# Fitting a minibinder to a Trichlorobacter protein

An arginine sits on a loop at the edge of this binding site, carrying a positive charge next to a surface of leucines and prolines. It belongs to our target, a putative Se/S carrier protein-like domain-containing protein from Trichlorobacter.

The target sequence, which may be one domain of the protein: MGQQVVAEGQYLAVFNSTHRVLKAEGLLKAQGLPIMLIPAPRAVQADCGLAIRFDENLREAVMQLLADQSLLPAFLCQLRGDEYIILQEFNHENH

The starting design, an 85-residue minibinder: SNYPFSPRVKRIVRFAVRKAKRLIKDNAEGLGPEELLALLADALEMAINYIEEVLEEEPNPDVIQNAKLSATEALMAFYKKNYLQ

A model of the two together, with the target as the first chain:
């Protein structure tokens, strides 16, 4: 009936603060990665209202860049069969 | 995005965006880049939370999601135009 914001197979990087997701978005776009800043879906229990959406083939590039800049999300999930499947959690800071 | 909102939802999105733009304008003077980014974060949270609250009872989750997306896109465009040149 309506347009879906996230398509099957796409990833969401879900952050614990809006300031961090905005920094991550700026970093990723500056590197030319075709990501999109979107509202976090209601089905995803997120601490902030925004997440970064990107296609399946971008997982390694996105996550490596975020790790390199200490901007890892709280978790990474993927839309599969109308469910958001948590693939990795980063709730503890890297030392 | 060109989502076919009802007139009521269009008004809700416009109001959320207007209030959030006001927050930025009222508080942006004298701020450096990191402080401006934090202000943008606050404005986005205000708009998104307002939309979530007002549309809490909306039966179609795509309406709520697209309303938040529309507000997000509007605020990002406003911010980039006025504060990132």
């Amino acid at each position: 009936m309506g347009q879906q914001v996230v398509a099957e197979g796409q990833y969401l990087a879900v952050f614990n603060s809006t300031h961090r997701v905005l920094k991550a978005e700026g970093l990723l776009k500056a590197q030319g990665l075709p990501i999109m800043l979107i509202p976090a879906p209601r089905a995803v229990q997120a601490d902030c209202g925004l997440a970064i959406r990107f296609d399946e083939n971008l997982r390694e590039a996105v996550m490596q860049l975020l790790a390199d800049q200490s901007l890892l999300p709280a978790f990474l999930c993927q839309l599969r069969g109308d469910e958001y499947i948590i693939l990795q959690e980063f709730n503890h800071e890297n030392h | 995005s060109n989502y076919p909102f009802s007139p009521r939802v269009k008004r809700i999105v416009r109001f959320a965006v207007r209030k959030a733009k006001r927050l930025i304008k009222d508080n942006a003077e004298g701020l450096g880049p990191e402080e401006l980014l934090a202000l943008l974060a606050d404005a986005l949270e205000m708009a998104i939370n307002y939309i979530e609250e007002v549309l809490e009872e909306e039966p179609n989750p795509d309406v709520i999601q697209n309303a938040k997306l529309s507000a997000t896109e509007a605020l990002m465009a406003f911010y980039k135009k006025n504060y990132l040149q």

The binder lays its second and third helices across the site. The second mainly faces the target helix bearing T18, H19, L22 and K23, while the third follows the target's strand and loop from M36 to that arginine, R42. All structures and binding effects here are computed, not measured. Each trial mutates the binder, starting from the best design so far.

## 1. What do L37E and E45S do?

Binder L37 rests against target H19, L22 and K23, and binder E45 hydrogen-bonds to target T18. With both replaced, the design is predicted to bind worse. No reliable binding arrangement emerges, but a charge beside target L22 and a serine too short to reach T18 could each contribute.

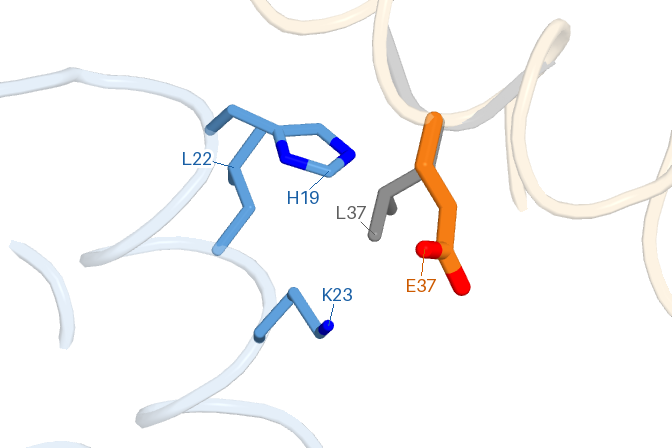
L37E overlaid near target H19, L22 and K23, with the old side chain gray, the new one orange and target residues blue. Only one of the repeated predictions is pictured each time, with dashes for its possible hydrogen bonds; the text follows the consensus of the predictions, so the two can differ.

## 2. How do D62S and K68I fare?

On the third helix, D62 touches target G2 and K68 lies against target P39. Predicted affinity decreases sharply, and the binder's placement becomes uncertain. Branched isoleucine may fit poorly where flexible lysine lay, though losing the aspartate could also matter.

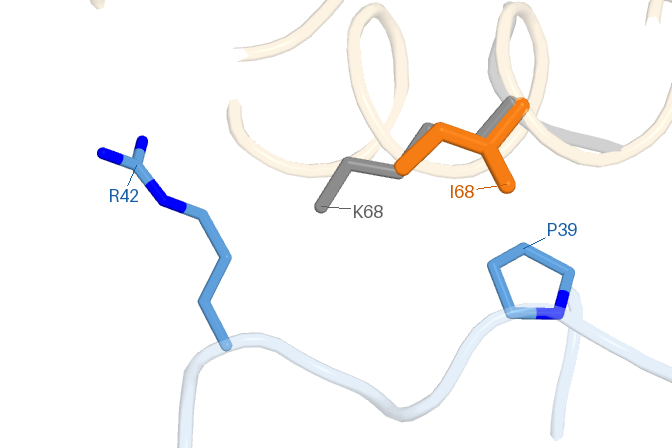
K68I overlaid beside target P39 and R42.

## 3. What happens with E56P and L69A?

The binder's loop residue E56 only grazes target R42, whereas its L69 nestles among target V5, M36, I38 and P39. This variant is a poorer predicted binder, with no dependable model of the complex. Alanine probably leaves that hydrophobic patch underfilled, and proline may also restrict the loop.

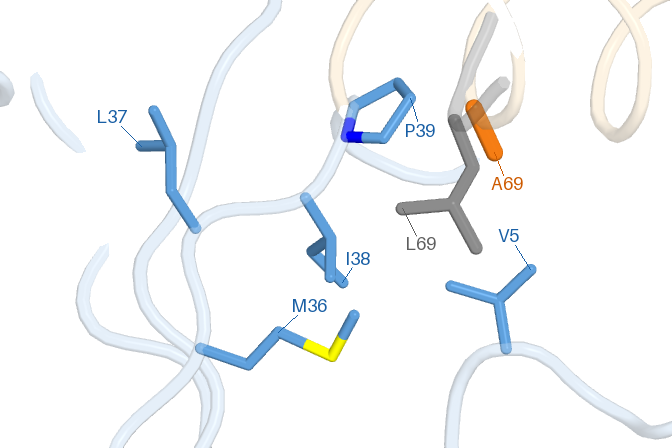
L69A among target V5, M36, L37, I38 and P39.

## 4. What comes of Y3L and E52V?

Binder Y3 leans on target G2 and Q3, and binder E52 forms a salt bridge with target R42. The mutant is predicted to bind worse. Its contacts are unresolved, but valine cannot make a salt bridge, so that loss is a plausible cause.

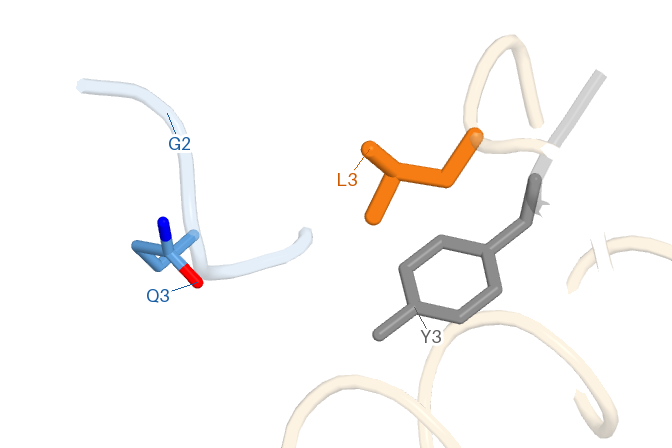
Y3L next to target G2 and Q3.

## 5. What about Y3E and A41L?

Y3, the neighbor of target G2 and Q3, now changes along with A41, which sits against target T18 and H19. Predicted affinity decreases steeply, leaving no clear docking position. Leucine may be too large for alanine's space, although its effect cannot be separated from that of Y3E.

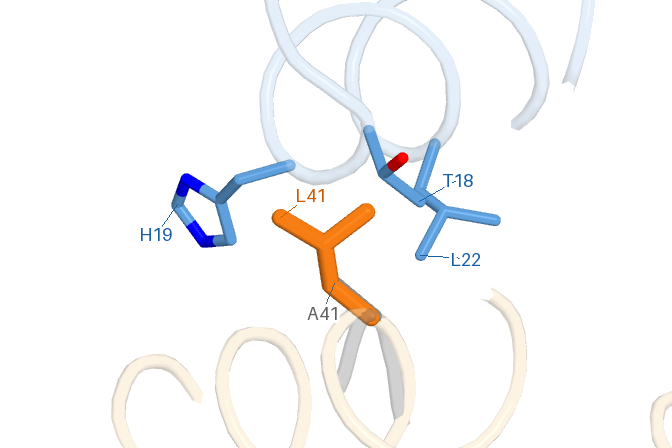
A41L overlaid against target T18, H19 and L22.

## 6. How do E34N and L69M play out?

Binder E34 lightly touches target H19 and K23, while L69 occupies the patch around target V5 and I38. The result is a poorer predicted binder whose position is uncertain. Methionine is hydrophobic too, so leucine's branched shape may matter, or the cost may come from removing a negative charge near target K23.

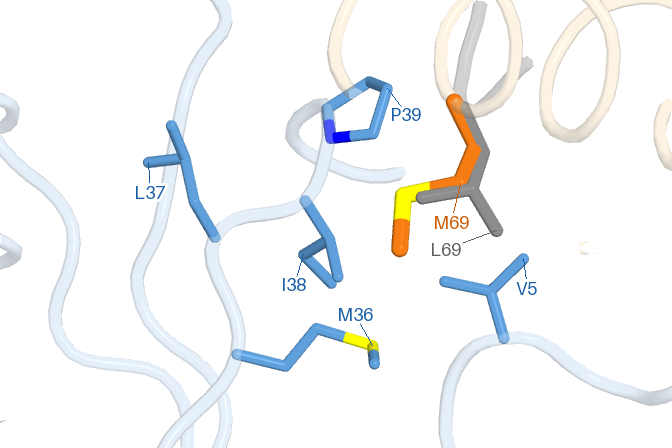
L69M with target V5, M36, L37, I38 and P39.

## 7. What follows from A38E and I64V?

Binder A38 scarcely reaches target H19, and I64 lies against target R42. This variant is predicted to bind far better and becomes the best design so far, so both mutations carry forward. E38 now rests on target H19, while V64 keeps the contact with R42. Glutamate's longer, polar side chain may suit the histidine, and valine may give the arginine more room, but neither is tested alone.

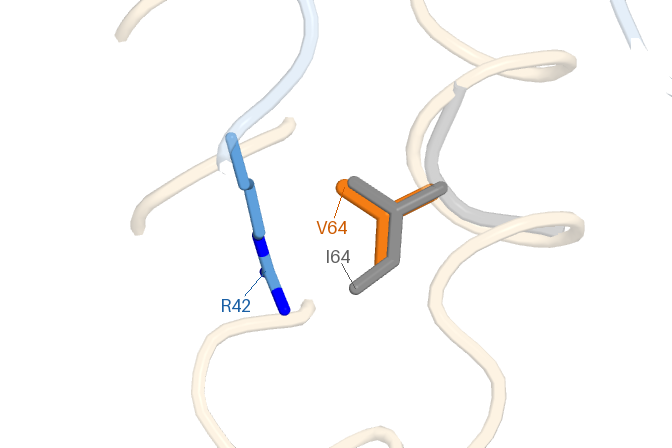
I64V beside target R42.

## 8. What is the effect of L37P and K68R?

Binder L37 covers target H19, L22 and K23, and K68 meets target P39. Predicted affinity decreases greatly. The binder shifts: P37 lands on target V5, while R68 hydrogen-bonds to the backbone of target L22 and pairs with E25. Binder E34 loses a salt bridge to target K23, and L44 leaves target L50. Proline probably disturbs the second helix, and the new bonds do not appear to compensate.

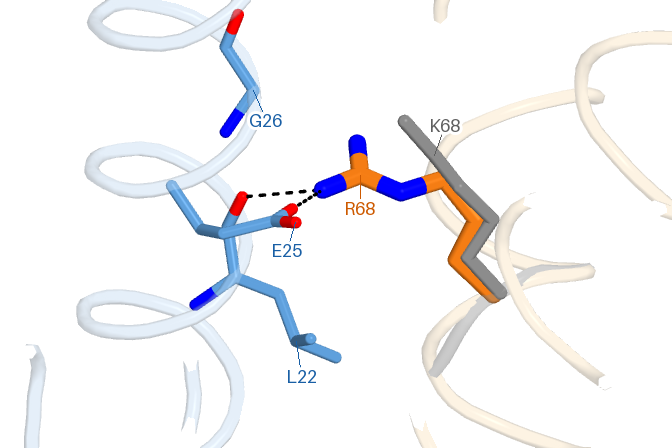
K68R near target L22, E25 and G26, with the earlier binder superimposed.

## 9. Where do L40F and T72V lead?

Binder L40 touches target L22, and T72 touches target L50. Predicted affinity increases, and both mutations join the best design so far. F40 stays on target L22, although binder M76 loses its contact there and K68 comes near the like charge of target R42. V72 meets both L37 and L50 of the target. Trading threonine's hydroxyl for a methyl plausibly suits those leucines, though F40 may contribute.

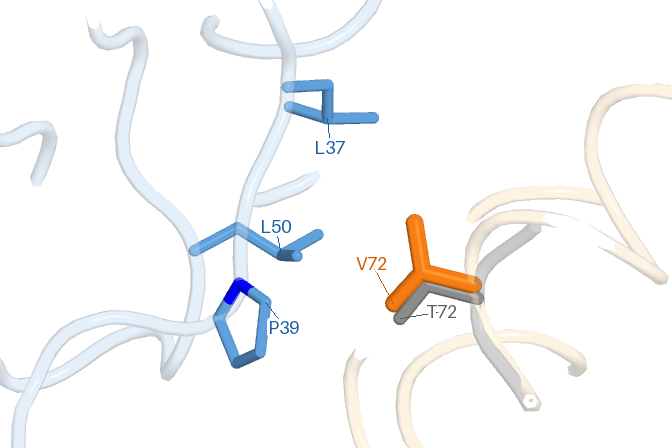
T72V among target L37, P39 and L50.

## 10. What do E52T and E56D change?

Both binder glutamates lie near target R42, with E52 forming a salt bridge and E56 making only glancing contact. The variant is a much poorer predicted binder and cannot be placed reliably. As in trial 4, position 52 loses its charge, which strengthens the suspicion that the salt bridge matters.

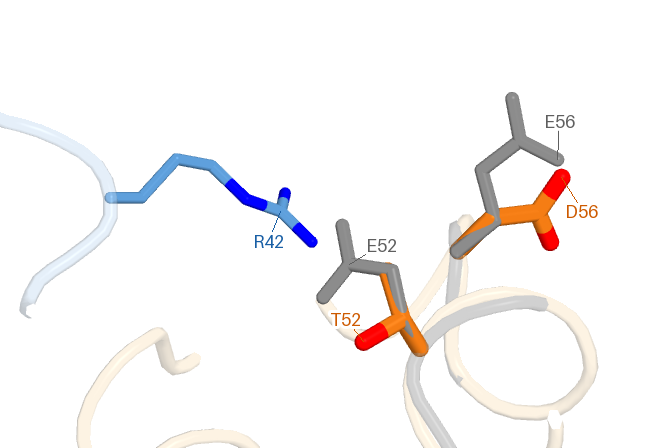
E52T and E56D overlaid near target R42.

## 11. How does the design respond to E45M and N66H?

Binder E45 hydrogen-bonds to target T18, and N66 to the backbone of target Q3. The design is predicted to bind worse. M45 touches target T18, C48 and L50, and H66 keeps the backbone bond while reaching target V5. However, the hydrogen bond to T18 is gone and binder L44 slips off target L22. These losses may outweigh the added packing.

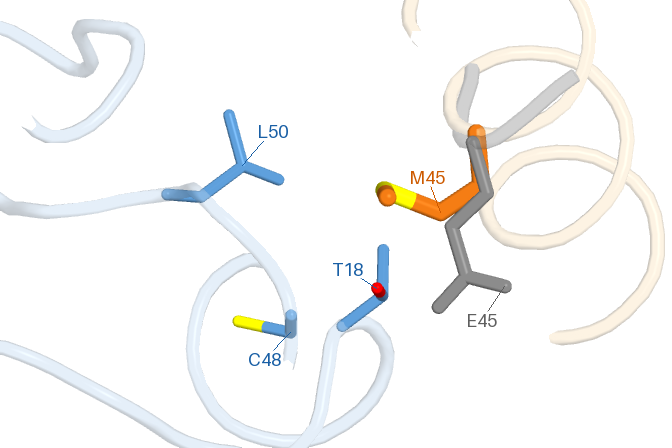
E45M with target T18, C48 and L50.

## 12. What happens with E38Y and M76W?

Binder E38 sits against target H19, and M76 against the target's L37. With aromatic rings at both positions, predicted affinity decreases sharply. There is no trustworthy structure to explain why, but either ring could crowd the interface.

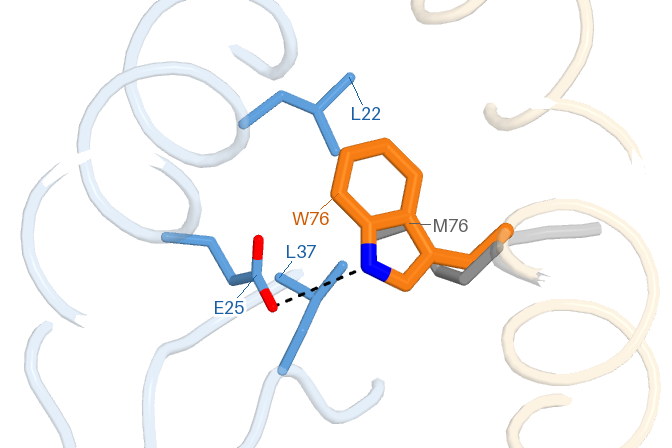
M76W near target L22, E25 and L37.

## 13. How do Y3T and L37W fare?

Binder Y3 touches target Q3, while binder L37 lies on target H19, L22 and K23. This pair is predicted to bind far worse. The binder docks differently, with W37 against target V5, V6 and P39 through P41, hydrogen-bonding to the P39 backbone. T3 makes no lasting contact. Tryptophan may be too bulky for leucine's original place.

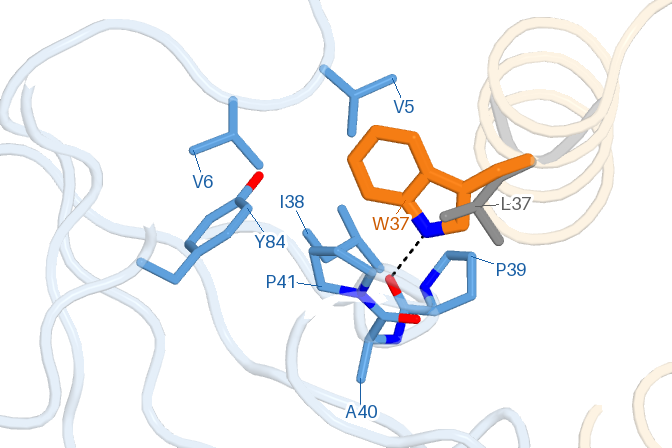
L37W near target V5, V6 and I38 through P41, with the earlier binder superimposed.

## 14. What about L37T and L44M?

Both binder leucines touch target L22, with L37 also meeting target H19 and K23, and L44 meeting target L50. Replacing them gives a far poorer predicted binder with no settled placement. Threonine is shorter and more polar, and methionine more flexible, so packing around target L22 probably suffers.

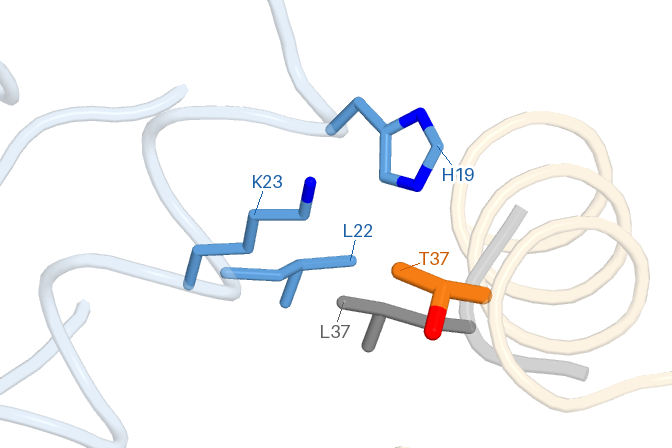
L37T beside target H19, L22 and K23.

## 15. What comes of K68Y and L69E?

Binder K68 lies on target P39, close to the like charge of R42, and L69 contacts target V5, M36, I38 and P39. Predicted affinity decreases by a wide margin, and the new contacts are uncertain. Burying glutamate in a hydrophobic patch likely costs more than any relief from charge repulsion, and tyrosine may add crowding.

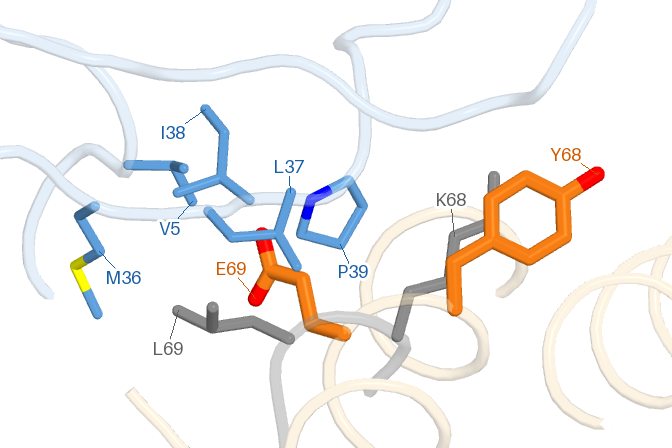
K68Y and L69E with target V5, M36, L37, I38 and P39.

## 16. What do A41I and Q65F do?

Binder A41 touches target T18, while Q65 lies against target V5 and P39 and hydrogen-bonds to the latter's backbone. The variant is predicted to bind much worse, and no convincing complex emerges. Phenylalanine's side chain cannot make that bond, and isoleucine may overfill position 41, as suspected for leucine in trial 5.

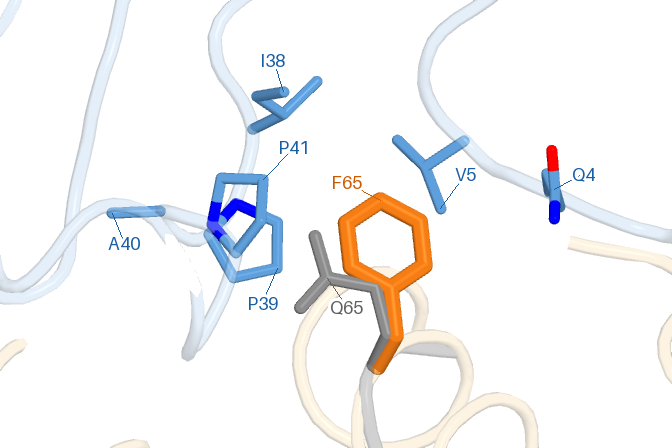
Q65F overlaid near target Q4, V5 and I38 through P41.

## 17. How do E38K and Q65D play out?

Binder E38 rests on target H19, and Q65 touches target V5 and bonds to the P39 backbone. Predicted affinity is essentially unchanged, so neither mutation is kept. K38 still meets target H19, while D65 touches target V5 and P41 and bonds to the R42 backbone. Reach may matter more than charge at position 38, unless the two mutations offset each other.

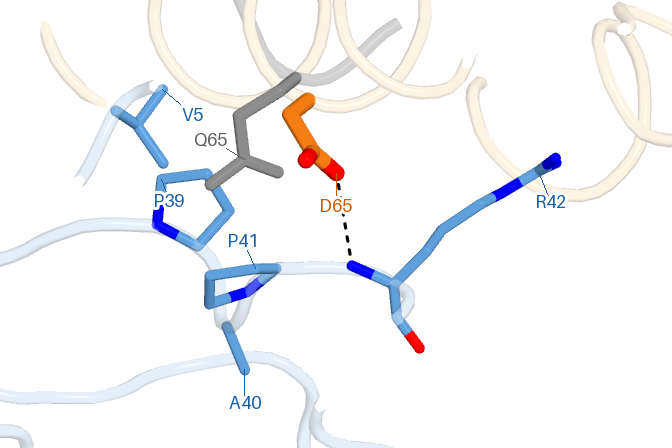
Q65D with target V5 and P39 through R42.

## 18. What is the effect of F40L and E73I?

Binder F40, which reverts to leucine, sits on target L22, and E73 just brushes target M36. This is a better predicted binder, and both mutations are kept. I73 packs against target M36, and L40 stays on target L22, where binder M76 regains contact. Q65 leaves target V5 and P39 to bond with the A40 backbone. Isoleucine plausibly suits methionine better than glutamate does, though the restored leucine may share the credit.

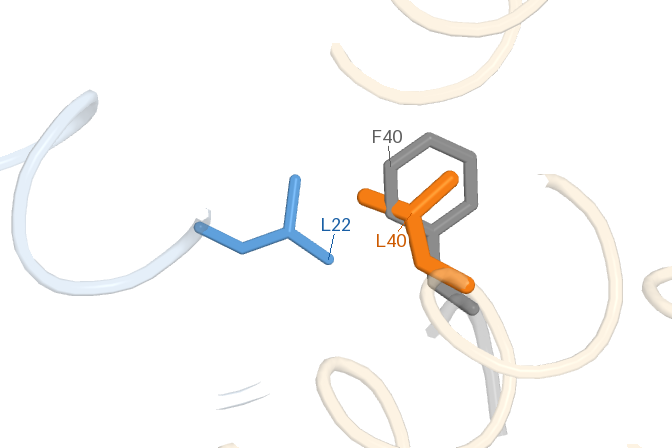
F40L beside target L22.

## What this target wants from a binder

The best design overall comes from trial 18. It differs from the start by A38E, I64V, T72V and E73I, and is predicted to bind far better.

Its sequence: SNYPFSPRVKRIVRFAVRKAKRLIKDNAEGLGPEELLELLADALEMAINYIEEVLEEEPNPDVVQNAKLSAVIALMAFYKKNYLQ

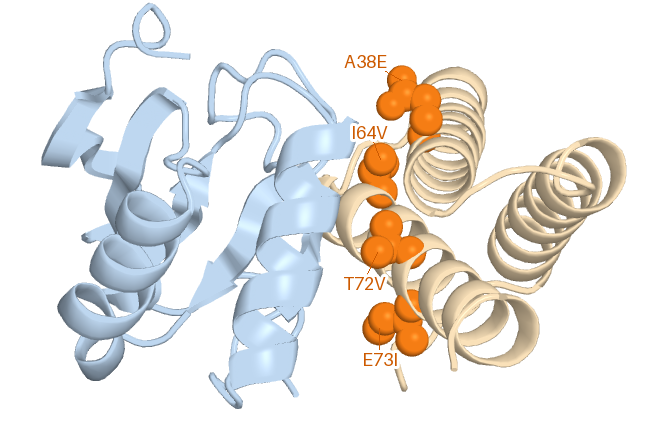
The whole final complex, with the target pale blue, the binder pale orange and side chains that differ from the start as orange spheres.

The predictions favor a hydrophobic center built from medium-sized side chains. Binder L37, L40, L44 and M76 gather around target L22, while I48 and V72 cover target L50. Binder L69 fills the patch formed by target V5, M36, I38 and P39, with I73 alongside on M36. Position 41, facing target T18, seems best kept small.

Around that center, the predictions favor polar side chains with specific partners. In the final model, binder E52 pairs with target R42, E34 with target K23, and K80 with target E25. Binder E45 hydrogen-bonds to target T18, E34 and E38 to target H19, and Q65 and N66 to the target backbone. A compact valine at binder position 64 sits against target R42.

Because mutations come in pairs, lessons about single positions remain inferences. Still, predicted affinity decreases in every variant that replaces binder L37, A41, E45, E52 or L69. The same holds for Y3 and K68, although the accompanying mutations may explain several of those results. The predictions argue against putting charge or proline in the hydrophobic center, adding bulk at positions 37, 41 or 76, and giving up the glutamates that face target T18 and R42.